The starting design is a 74-residue helical minibinder, modelled against glycine cleavage system protein H from Heimdallarchaeum.

Target sequence: MKRQFKFPEVLLYQSTYVWIKDIGRGVYAIGITDYAQYLLDDIVTISLPVDDYVEQGDELISIESIYETIEIESPFTGKIIEINDDVKDNPELLNEDAFSSWILKIEITDDEELDDLYTADEVFDLFQEELEEQGDEELTKEFGAFVQFNDDNEDGWV

Starting binder sequence: SEEVYEELYRLADLLRRAYERMRDGGNFEQYAFLIRLALNLMRHEARDNGVELPEDIREMMDAIQAYVDERARQ

Predicted complex (target, then binder):
Amino acid sequence: MKRQFKFPEVLLYQSTYVWIKDIGRGVYAIGITDYAQYLLDDIVTISLPVDDYVEQGDELISIESIYETIEIESPFTGKIIEINDDVKDNPELLNEDAFSSWILKIEITDDEELDDLYTADEVFDLFQEELEEQGDEELTKEFGAFVQFNDDNEDGWV
Amino acid sequence: SEEVYEELYRLADLLRRAYERMRDGGNFEQYAFLIRLALNLMRHEARDNGVELPEDIREMMDAIQAYVDERARQ
């Protein structure tokens, strides 16, 4: 059975693992994609910073499963203004609906840092280009029998 | 159930080939990605169909996971 992952176009991305949502007034919510959730499988622990001030590139979120750990660096310089206590206390919510389970919100101080993020199309293309440039199209094609990455433009009402 | 094992062995072949290319000088980030994907596909396939991973497959998966984890710390 073919597994499908998506990158909703309404979101921005730090990587194929991390989505970012503009919620207004310079505040951004951060979470993980369904692809990251799939690679982690059963999530056990989320580690968050004790200080509310972060700089771009600081360690921000560590998510540990029984198989893997994902380390997320802060995409922004700013202040953590809210932590999702439901997700912090019940990390399995990320397994249930990753795109609905924001982890924390940051009020940013440097708008230029937004230029470092990817759109849905860009993050998808970047992944594909890396695989193709390594010249391993045969192996990648064989994985295509098991996995599909979809963008948000599959709204069927058009 | 025979079809599930055939699929697991197909995925195991992909896992092995990705590992060998990484081991033999391929780009670590690229092949680590494919390896992690293969490992997760195999775990989900076995779980979703209520079968245990064959011993030879499980041993290979464990060894490759350990190798990738060690390389990632460097």
């Amino acid at each position: 059975m073919k597994r499908q992952f998506k990158f909703p176009e309404v979101l921005l991305y730090q990587s194929t693992y991390v989505w970012i949502k503009d919620i207004g007034r310079g505040v951004y919510a951060i979470g993980i994609t369904d692809y990251a959730q799939y690679l982690l499988d059963d999530i056990v622990t989320i580690s968050l910073p004790v200080d509310d001030y972060v700089e771009q590139g600081d360690e921000l979120i560590s998510i540990e499963s029984i198989y893997e750990t994902i380390e997320i660096e802060s995409p922004f310089t700013g202040k953590i203004i809210e932590i999702n206590d439901d997700v912090k206390d019940n990390p399995e919510l990320l397994n249930e609906d990753a795109f609905s389970s924001w982890i924390l919100k940051i009020e940013i101080t440097d708008d230029e840092e937004l230029d470092d993020l990817y759109t849905a199309d860009e993050v998808f293309d970047l992944f594909q280009e890396e695989l193709e440039e390594q010249g391993d199209e045969e192996l990648t094609k064989e994985f295509g029998a098991f996995v599909q990455f979809n963008d948000d433009n599959e709204d069927g009402w058009v | 159930s025979e079809e599930v094992y055939e699929e697991l062995y197909r995925l195991a072949d992909l896992l092995r080939r990705a590992y060998e290319r990484m081991r033999d000088g391929g780009n670590f980030e690229q092949y680590a990605f494919l390896i992690r994907l293969a490992l997760n596909l195999m775990r989900h396939e076995a779980r979703d169909n209520g079968v245990e991973l064959p011993e030879d497959i499980r041993e290979m998966m464990d060894a490759i996971q350990a190798y990738v984890d060690e390389r990632a710390r460097q």

All structures and effects on binding described here are a prediction model's plausible estimates, not measurements.

Binder helix 1 lies along a target helix, with E7, R10, L11 and L14 gathered around target F146, while R17 and R21 form salt bridges with target E142 and D136. Helix 2 spans the site. Its F33, L34, L37, A38 and L41 cover a hydrophobic surface that includes target L131, L139, F143 and F146, and its N40 and H44 meet target Y38. Helix 3 reaches target loop residue E68 through Q65 and D69.

## Round 1: L41M

Replacing L41 in binder helix 2 with methionine makes the modelled interface deteriorate. The leucine rests against target F146, whereas the variant cannot be placed reliably on the target. Methionine is also hydrophobic, but its more flexible chain may fit less well. The starting design is retained.

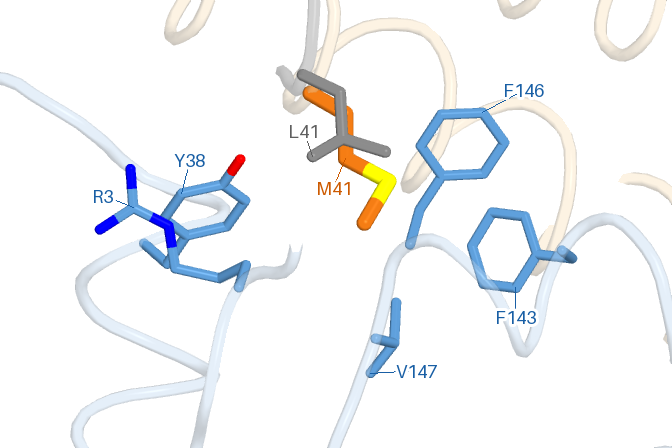
Binder replacement L41M near target Y38, F143 and F146, with the old side chain in gray, the new one in orange and target residues in blue. Each close-up shows one of several predicted models, with close polar atoms joined by dashes; the discussion ignores those that don't recur across predictions.

## Round 2: F33P

With F33P in helix 2, the predicted effect is neutral. Proline gives up the phenylalanine's contacts with target Y35, F127 and L131, while binder L37 picks up target Y38 and L39. That new packing may offset the loss, although proline generally strains a helix. The replacement is not kept.

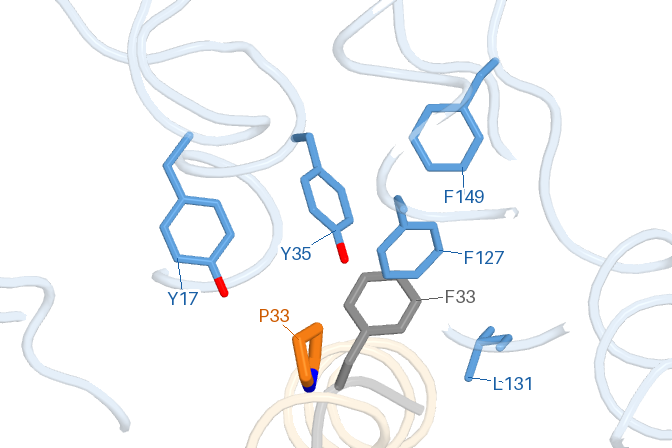
Binder replacement F33P with target Y35, F127 and L131.

## Round 3: R43V

R43V, also in helix 2, has a negative predicted effect. Arginine lies against target loop residue Y67, and with valine the model finds no dependable binding arrangement. A short, branched side chain probably lacks the reach for this loop, and it also favors helices less. R43 stays.

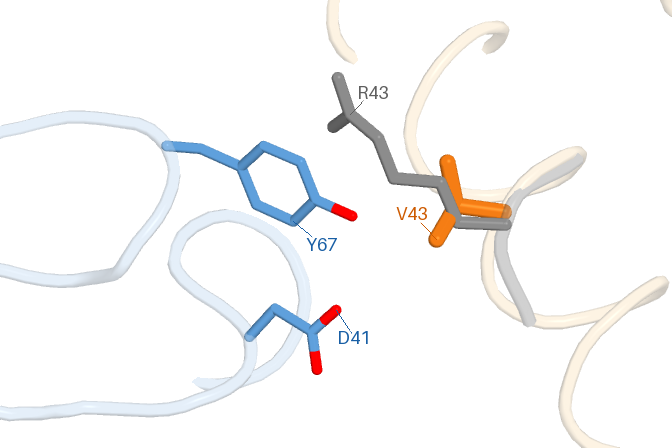
Binder replacement R43V beside target D41 and Y67.

## Round 4: L11W

When L11 in helix 1 becomes tryptophan, the modelled interface deteriorates sharply. Leucine sits against target F146, but the variant's position on the target is uncertain. The large indole ring plausibly crowds a space suited to leucine, and the replacement is dropped.

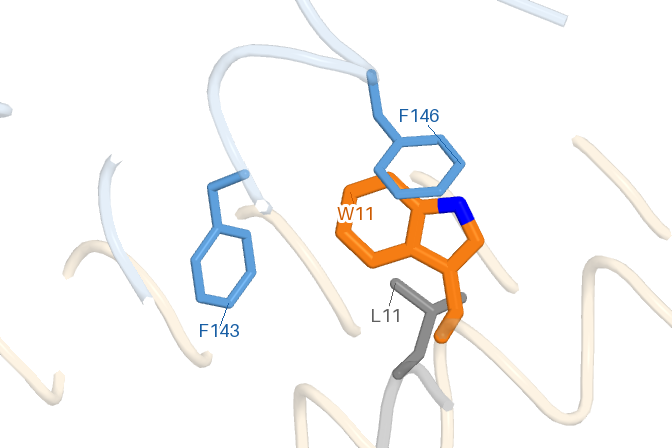
Binder replacement L11W with target F143 and F146.

## Round 5: L14K

The predicted effect of L14K in helix 1 is strongly negative. Leucine nestles among target E142, F143 and F146, and no convincing complex emerges with lysine. Burying a charge against the aromatic rings probably costs more than the nearby glutamate could repay. L14 is retained.

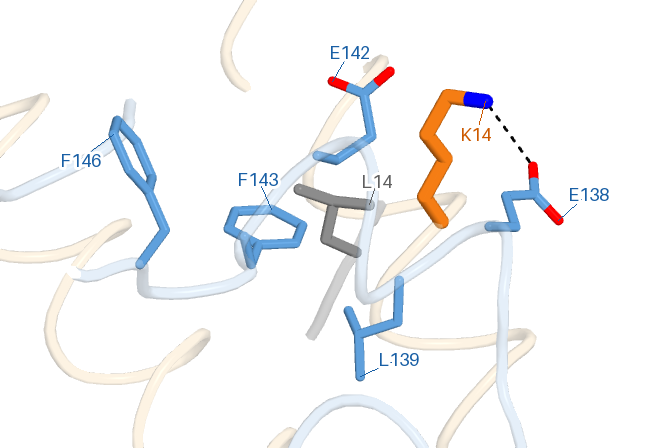
Binder replacement L14K among target E142, F143 and F146.

## Round 6: R17E

R17E reverses a charge in helix 1 and leaves the modelled interface about the same. The salt bridge to target E142 gives way to neighboring negative charges, while packing against target L139 persists. This suggests that the bridge contributes little here, perhaps because water screens it. The starting design remains the best so far.

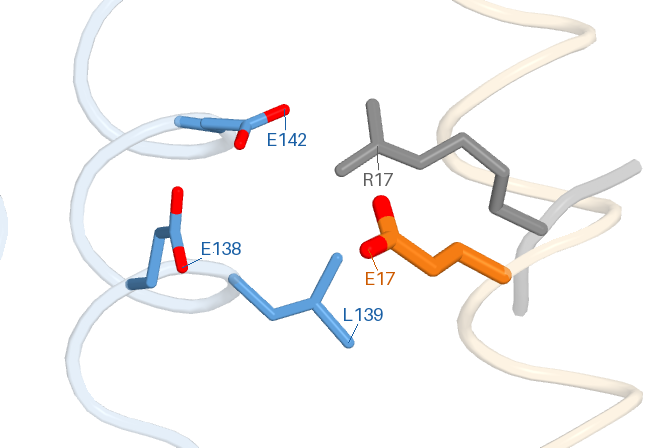
Binder replacement R17E near target E138, L139 and E142.

## Round 7: A18L and R21H

Together, A18L and R21H in helix 1 make the modelled interface deteriorate. Originally, A18 only grazes target L139, while R21 lies against it and pairs with target D136. The variant has no reliable placement, so crowding by leucine cannot be distinguished from loss of the salt bridge. Neither replacement is kept.

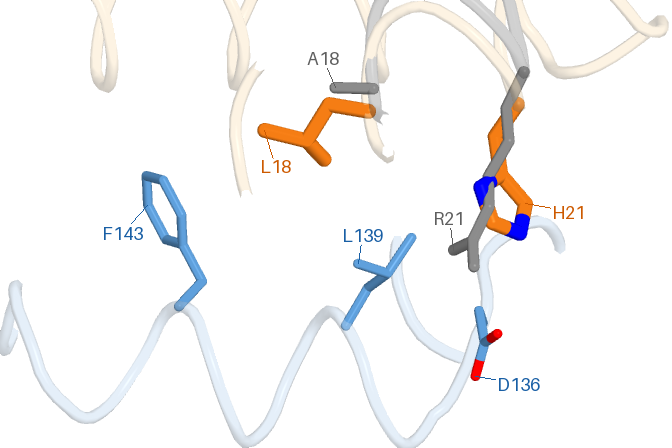
Binder replacements A18L and R21H with target D136, L139 and F143.

## Round 8: L34Y and L41M

Combining L34Y and L41M in helix 2 has a negative predicted effect. L34 normally meets target L139 and F143, and L41 meets target F146, but the new contacts are too uncertain to read. Because L41M is unfavorable alone, this round says little about the tyrosine. Both leucines stay.

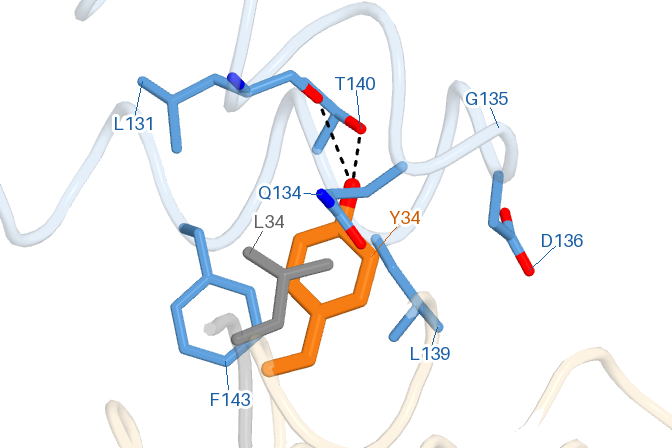
Binder replacement L34Y near target L131, L139, T140 and F143.

## Round 9: N40A

With N40A in the middle of helix 2, the modelled interface improves greatly. Asparagine hydrogen-bonds to the backbone of target Y38 and L39. Alanine loses those bonds but still packs against both residues, and binder F33, L34 and L37 now reach target W157.

A likely explanation is that a small, helix-favoring side chain lets helix 2 settle more comfortably. A buried amide must also shed its water, so its hydrogen bonds need not bring a net gain. The N40A variant becomes the best design so far.

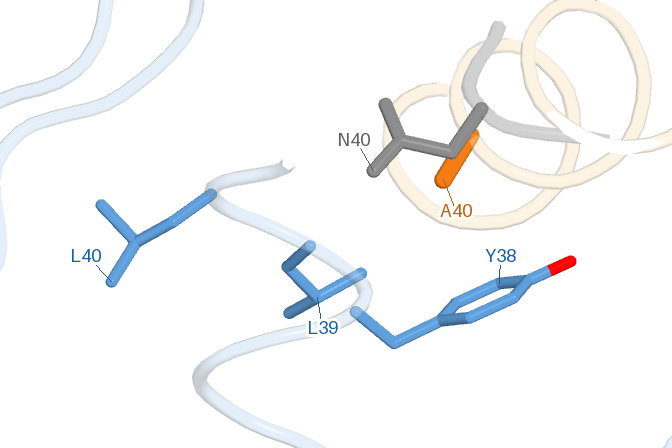
Binder replacement N40A against target Y38, L39 and L40.

## Round 10: L41M

On the design carrying A40, L41M has a negative predicted effect. In this complex the leucine touches target Y38 and V147. Methionine keeps Y38 but trades V147 for target F143 and F146. The agreement with round 1 suggests that leucine's branched shape matters as well as its hydrophobicity, and L41 is retained.

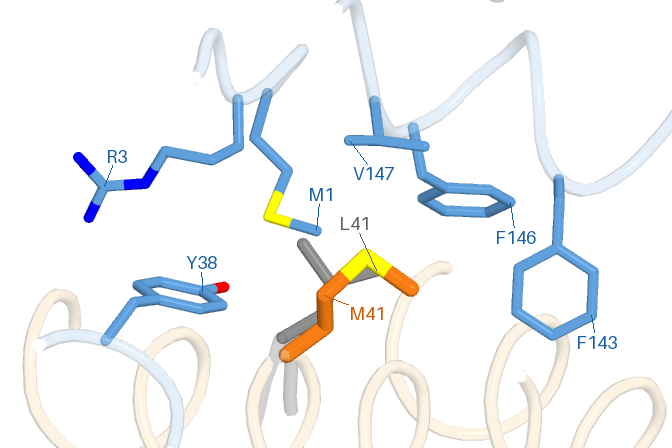
Binder replacement L41M among target Y38, F143, F146 and V147.

## Round 11: D69N

D69N in helix 3 leaves the modelled interface essentially unchanged. Aspartate has no consistent partner in the best design so far, whereas asparagine hydrogen-bonds to the backbone of target Y67. Other contacts appear, including a salt bridge from binder R17 to target E138, while binder F33 loses target W157. The exchange brings no evident advantage and is not adopted.

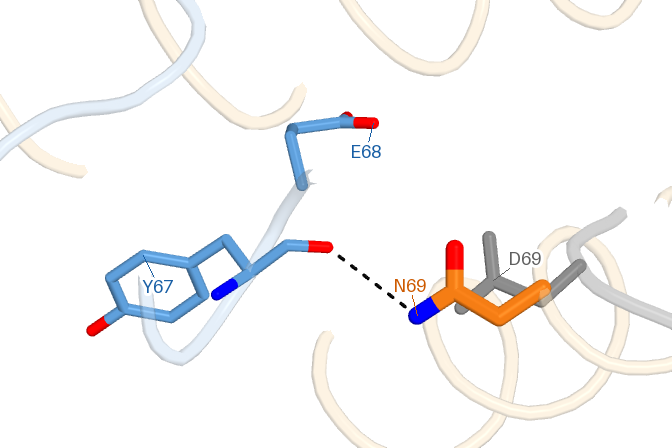
Binder replacement D69N beside target Y67 and E68.

## Round 12: R10E and R17K

The helix 1 pair R10E and R17K makes the modelled interface deteriorate. Glutamate only brushes target F146, where arginine had packed, while lysine preserves the contact with target L139 and the bridge to E142. Farther away, binder F33 and L34 lose target W157. The binder may sit a little differently, but neither replacement can be singled out, and both are discarded.

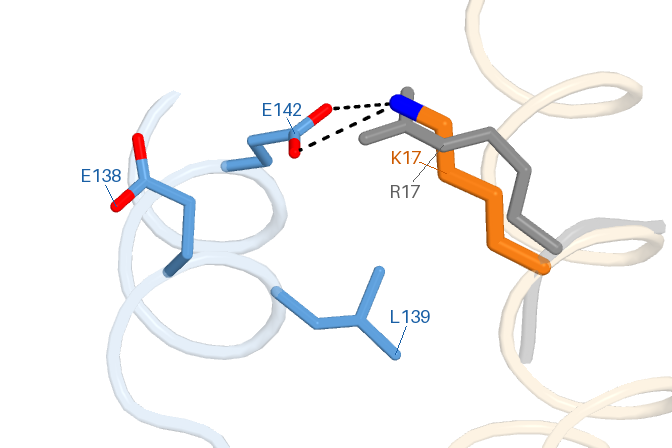
Binder replacement R17K with target E138, L139 and E142.

## Round 13: L11Y and Y31H

For L11Y in helix 1 with Y31H in helix 2, the predicted effect is strongly negative. Y11 still touches target F146, and H31 gains a hydrogen bond to target D136, which Y31 hardly reached. However, binder F33, L34 and L37 all part from target W157. Excess bulk at position 11 would agree with round 4, though the pairing leaves this unproven. Neither is carried forward.

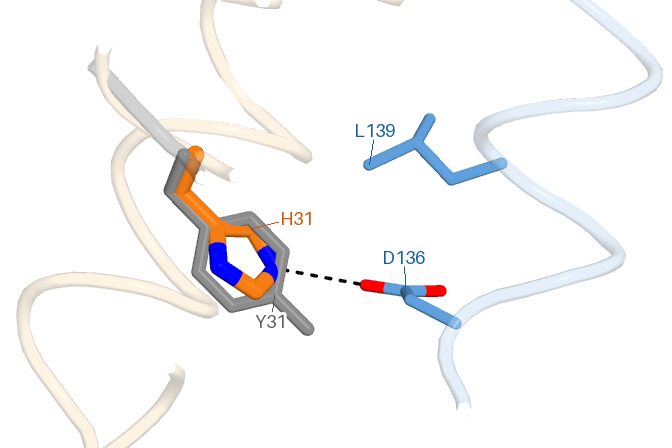
Binder replacement Y31H near target D136 and L139.

## Round 14: L41Y and D48E

The modelled interface deteriorates markedly with L41Y and D48E in helix 2. Tyrosine leaves target Y38, packs against target R3, F146 and V147, and hydrogen-bonds to the backbone of target M1. E48 forms a salt bridge with target R3, where D48 had no stable contact.

Meanwhile, binder L14 loses target F146, and binder F33 loses target Y35 and W157. The polar contacts at the target's N-terminus appear to come at the expense of central packing. The pair is set aside.

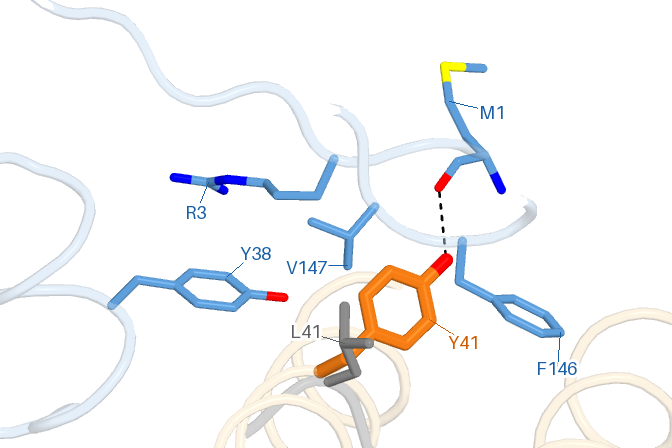
Binder replacement L41Y with target M1, R3, Y38, F146 and V147.

## Round 15: F33E

F33E in helix 2 has no appreciable predicted effect. Phenylalanine packs against target Y35, F127, L131 and W157, whereas glutamate hydrogen-bonds to target Y17 and Y35. Binder L37 shifts from target W157 to L39, and binder L34 loses target L139. As with proline, the ring seems dispensable, here perhaps because the target tyrosines offer polar partners. F33 stays in place.

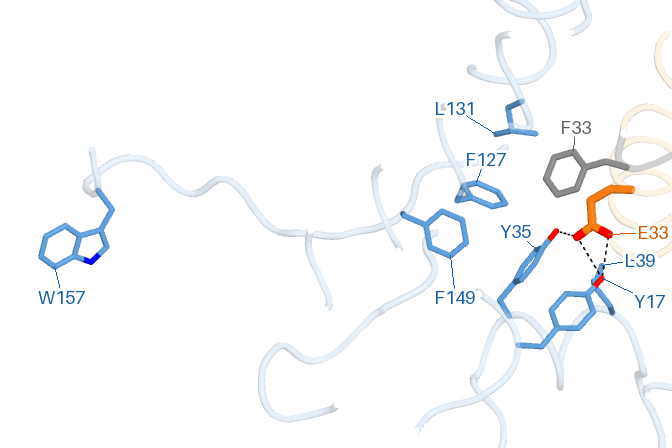
Binder replacement F33E near target Y17, Y35, F127 and W157.

## Round 16: L11I and H44N

When L11I in helix 1 accompanies H44N in helix 2, the modelled interface deteriorates severely. Isoleucine still meets target F146. Asparagine still meets target Y38 but lacks histidine's hydrogen bond to its backbone, and binder F33, L34 and L37 lose target W157. Altered branching at position 11, the missing bond, or both could be responsible. Neither replacement is retained.

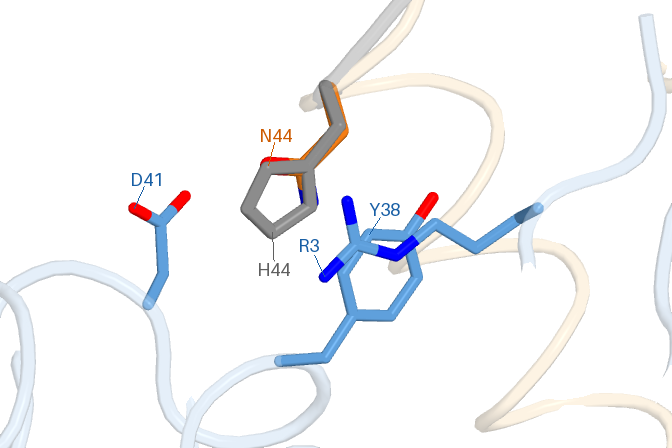
Binder replacement H44N with target R3, Y38 and D41.

## Round 17: E7L

The predicted effect of E7L in helix 1 is negative. In the best design so far, glutamate hydrogen-bonds to the backbone of target M1, and leucine instead packs against target F146. Binder E45 gains a salt bridge with target R3, but helix 2 loses its packing against target W157. The added hydrophobic contact may draw the binder into a less favorable position, and E7 is kept.

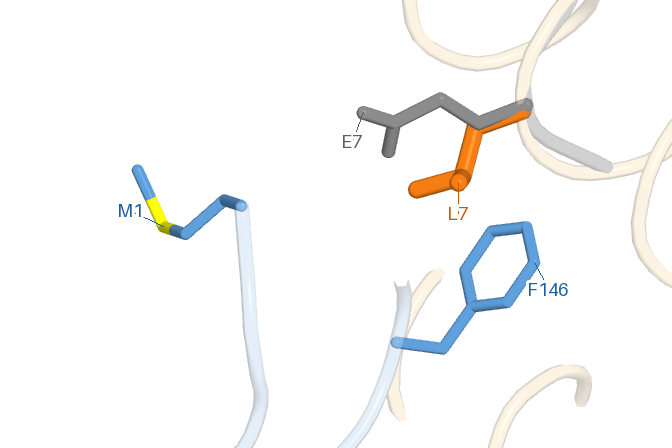
Binder replacement E7L beside target M1 and F146.

## Round 18: Q30V and L34Y

With Q30V and L34Y in helix 2, the modelled interface improves. Valine gives up glutamine's hydrogen bond to the backbone of target L131 and rests against target E130 and Q134. Tyrosine loses leucine's contact with target W157, keeps L139 and F143, and extends to L131, G135 and T140. It also hydrogen-bonds to target T140 and the backbone of D136. Elsewhere, binder R17, Y31 and F33 gain target E138, D136 and F149, respectively.

Tyrosine seems suited to a hydrophobic recess with polar groups at its far end. Its showing in round 8 may reflect L41M or the absence of A40, but no variant separates its contribution from valine's. Both replacements join the best design so far.

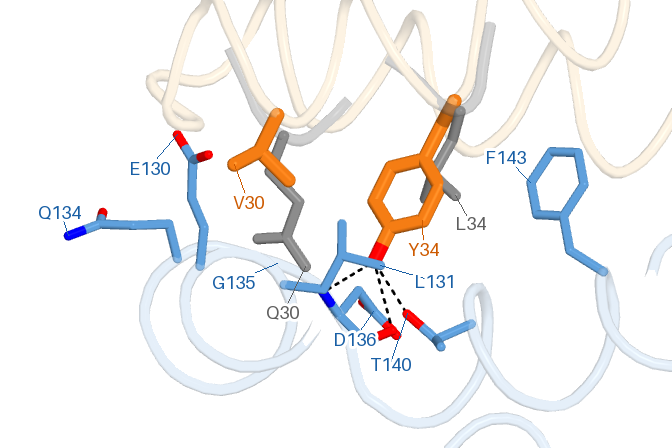
Binder replacements Q30V and L34Y with target E130, Q134, D136, T140 and F143.

## Round 19: R10E

Made alone, R10E in helix 1 leaves the modelled interface much as it was. Contact between position 10 and target F146 becomes marginal, and binder L41 also loses that ring. Arginine's packing therefore seems dispensable here, although the different background prevents assigning the result of round 12 to R17K. The replacement is not adopted.

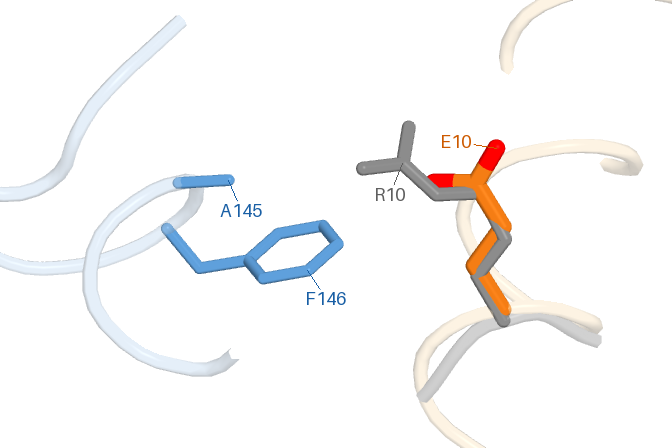
Binder replacement R10E near target A145 and F146.

## The final design

The best design overall comes from round 18 and carries Q30V, L34Y and N40A. Its modelled interface is greatly improved over the start and is predicted with confidence.

Final binder sequence: SEEVYEELYRLADLLRRAYERMRDGGNFEVYAFYIRLALALMRHEARDNGVELPEDIREMMDAIQAYVDERARQ

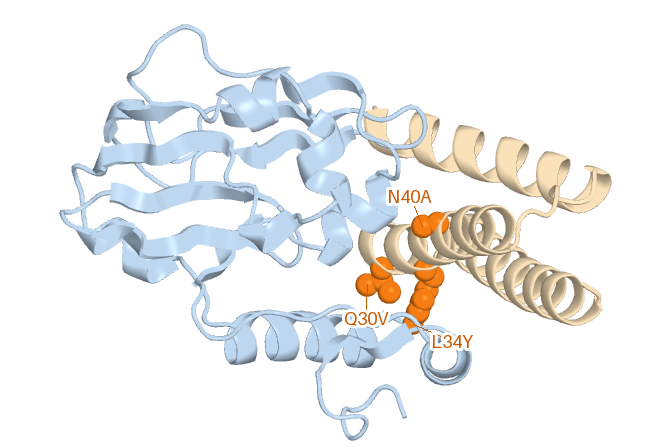
The final complex, with the target in pale blue, the binder in pale orange and the side chains from Q30V, L34Y and N40A as orange spheres.

## What this target wants from a binder

The predictions favor a closely fitted hydrophobic core against target Y38, F143, F146 and V147, supplied by binder leucines 11, 14 and 41 alongside the untested L37 and A38. They favor a small, nonpolar alanine at binder position 40, facing target Y38 and L39, even at the cost of hydrogen bonds. Valine at 30 and tyrosine at 34 are favored as a pair, with the tyrosine providing both packing and polar bonds.

Around this core, the predictions support keeping binder R43 for its reach toward target Y67 and D41, E7 for its polar contact and, less certainly, H44 for its backbone hydrogen bond. Binder positions 10, 17, 33 and 69 tolerate the single replacements tried, although changing 10 and 17 together is unfavorable.

The changes to avoid, on this computed evidence, are a positive charge at binder position 14, a bulky ring at 11, methionine at 41 and a short, branched side chain at 43. Tyrosine at 41 and isoleucine at 11 are also suspect, though tested only in pairs. New contacts at the rim are not predicted to help when they come with a loss of central packing.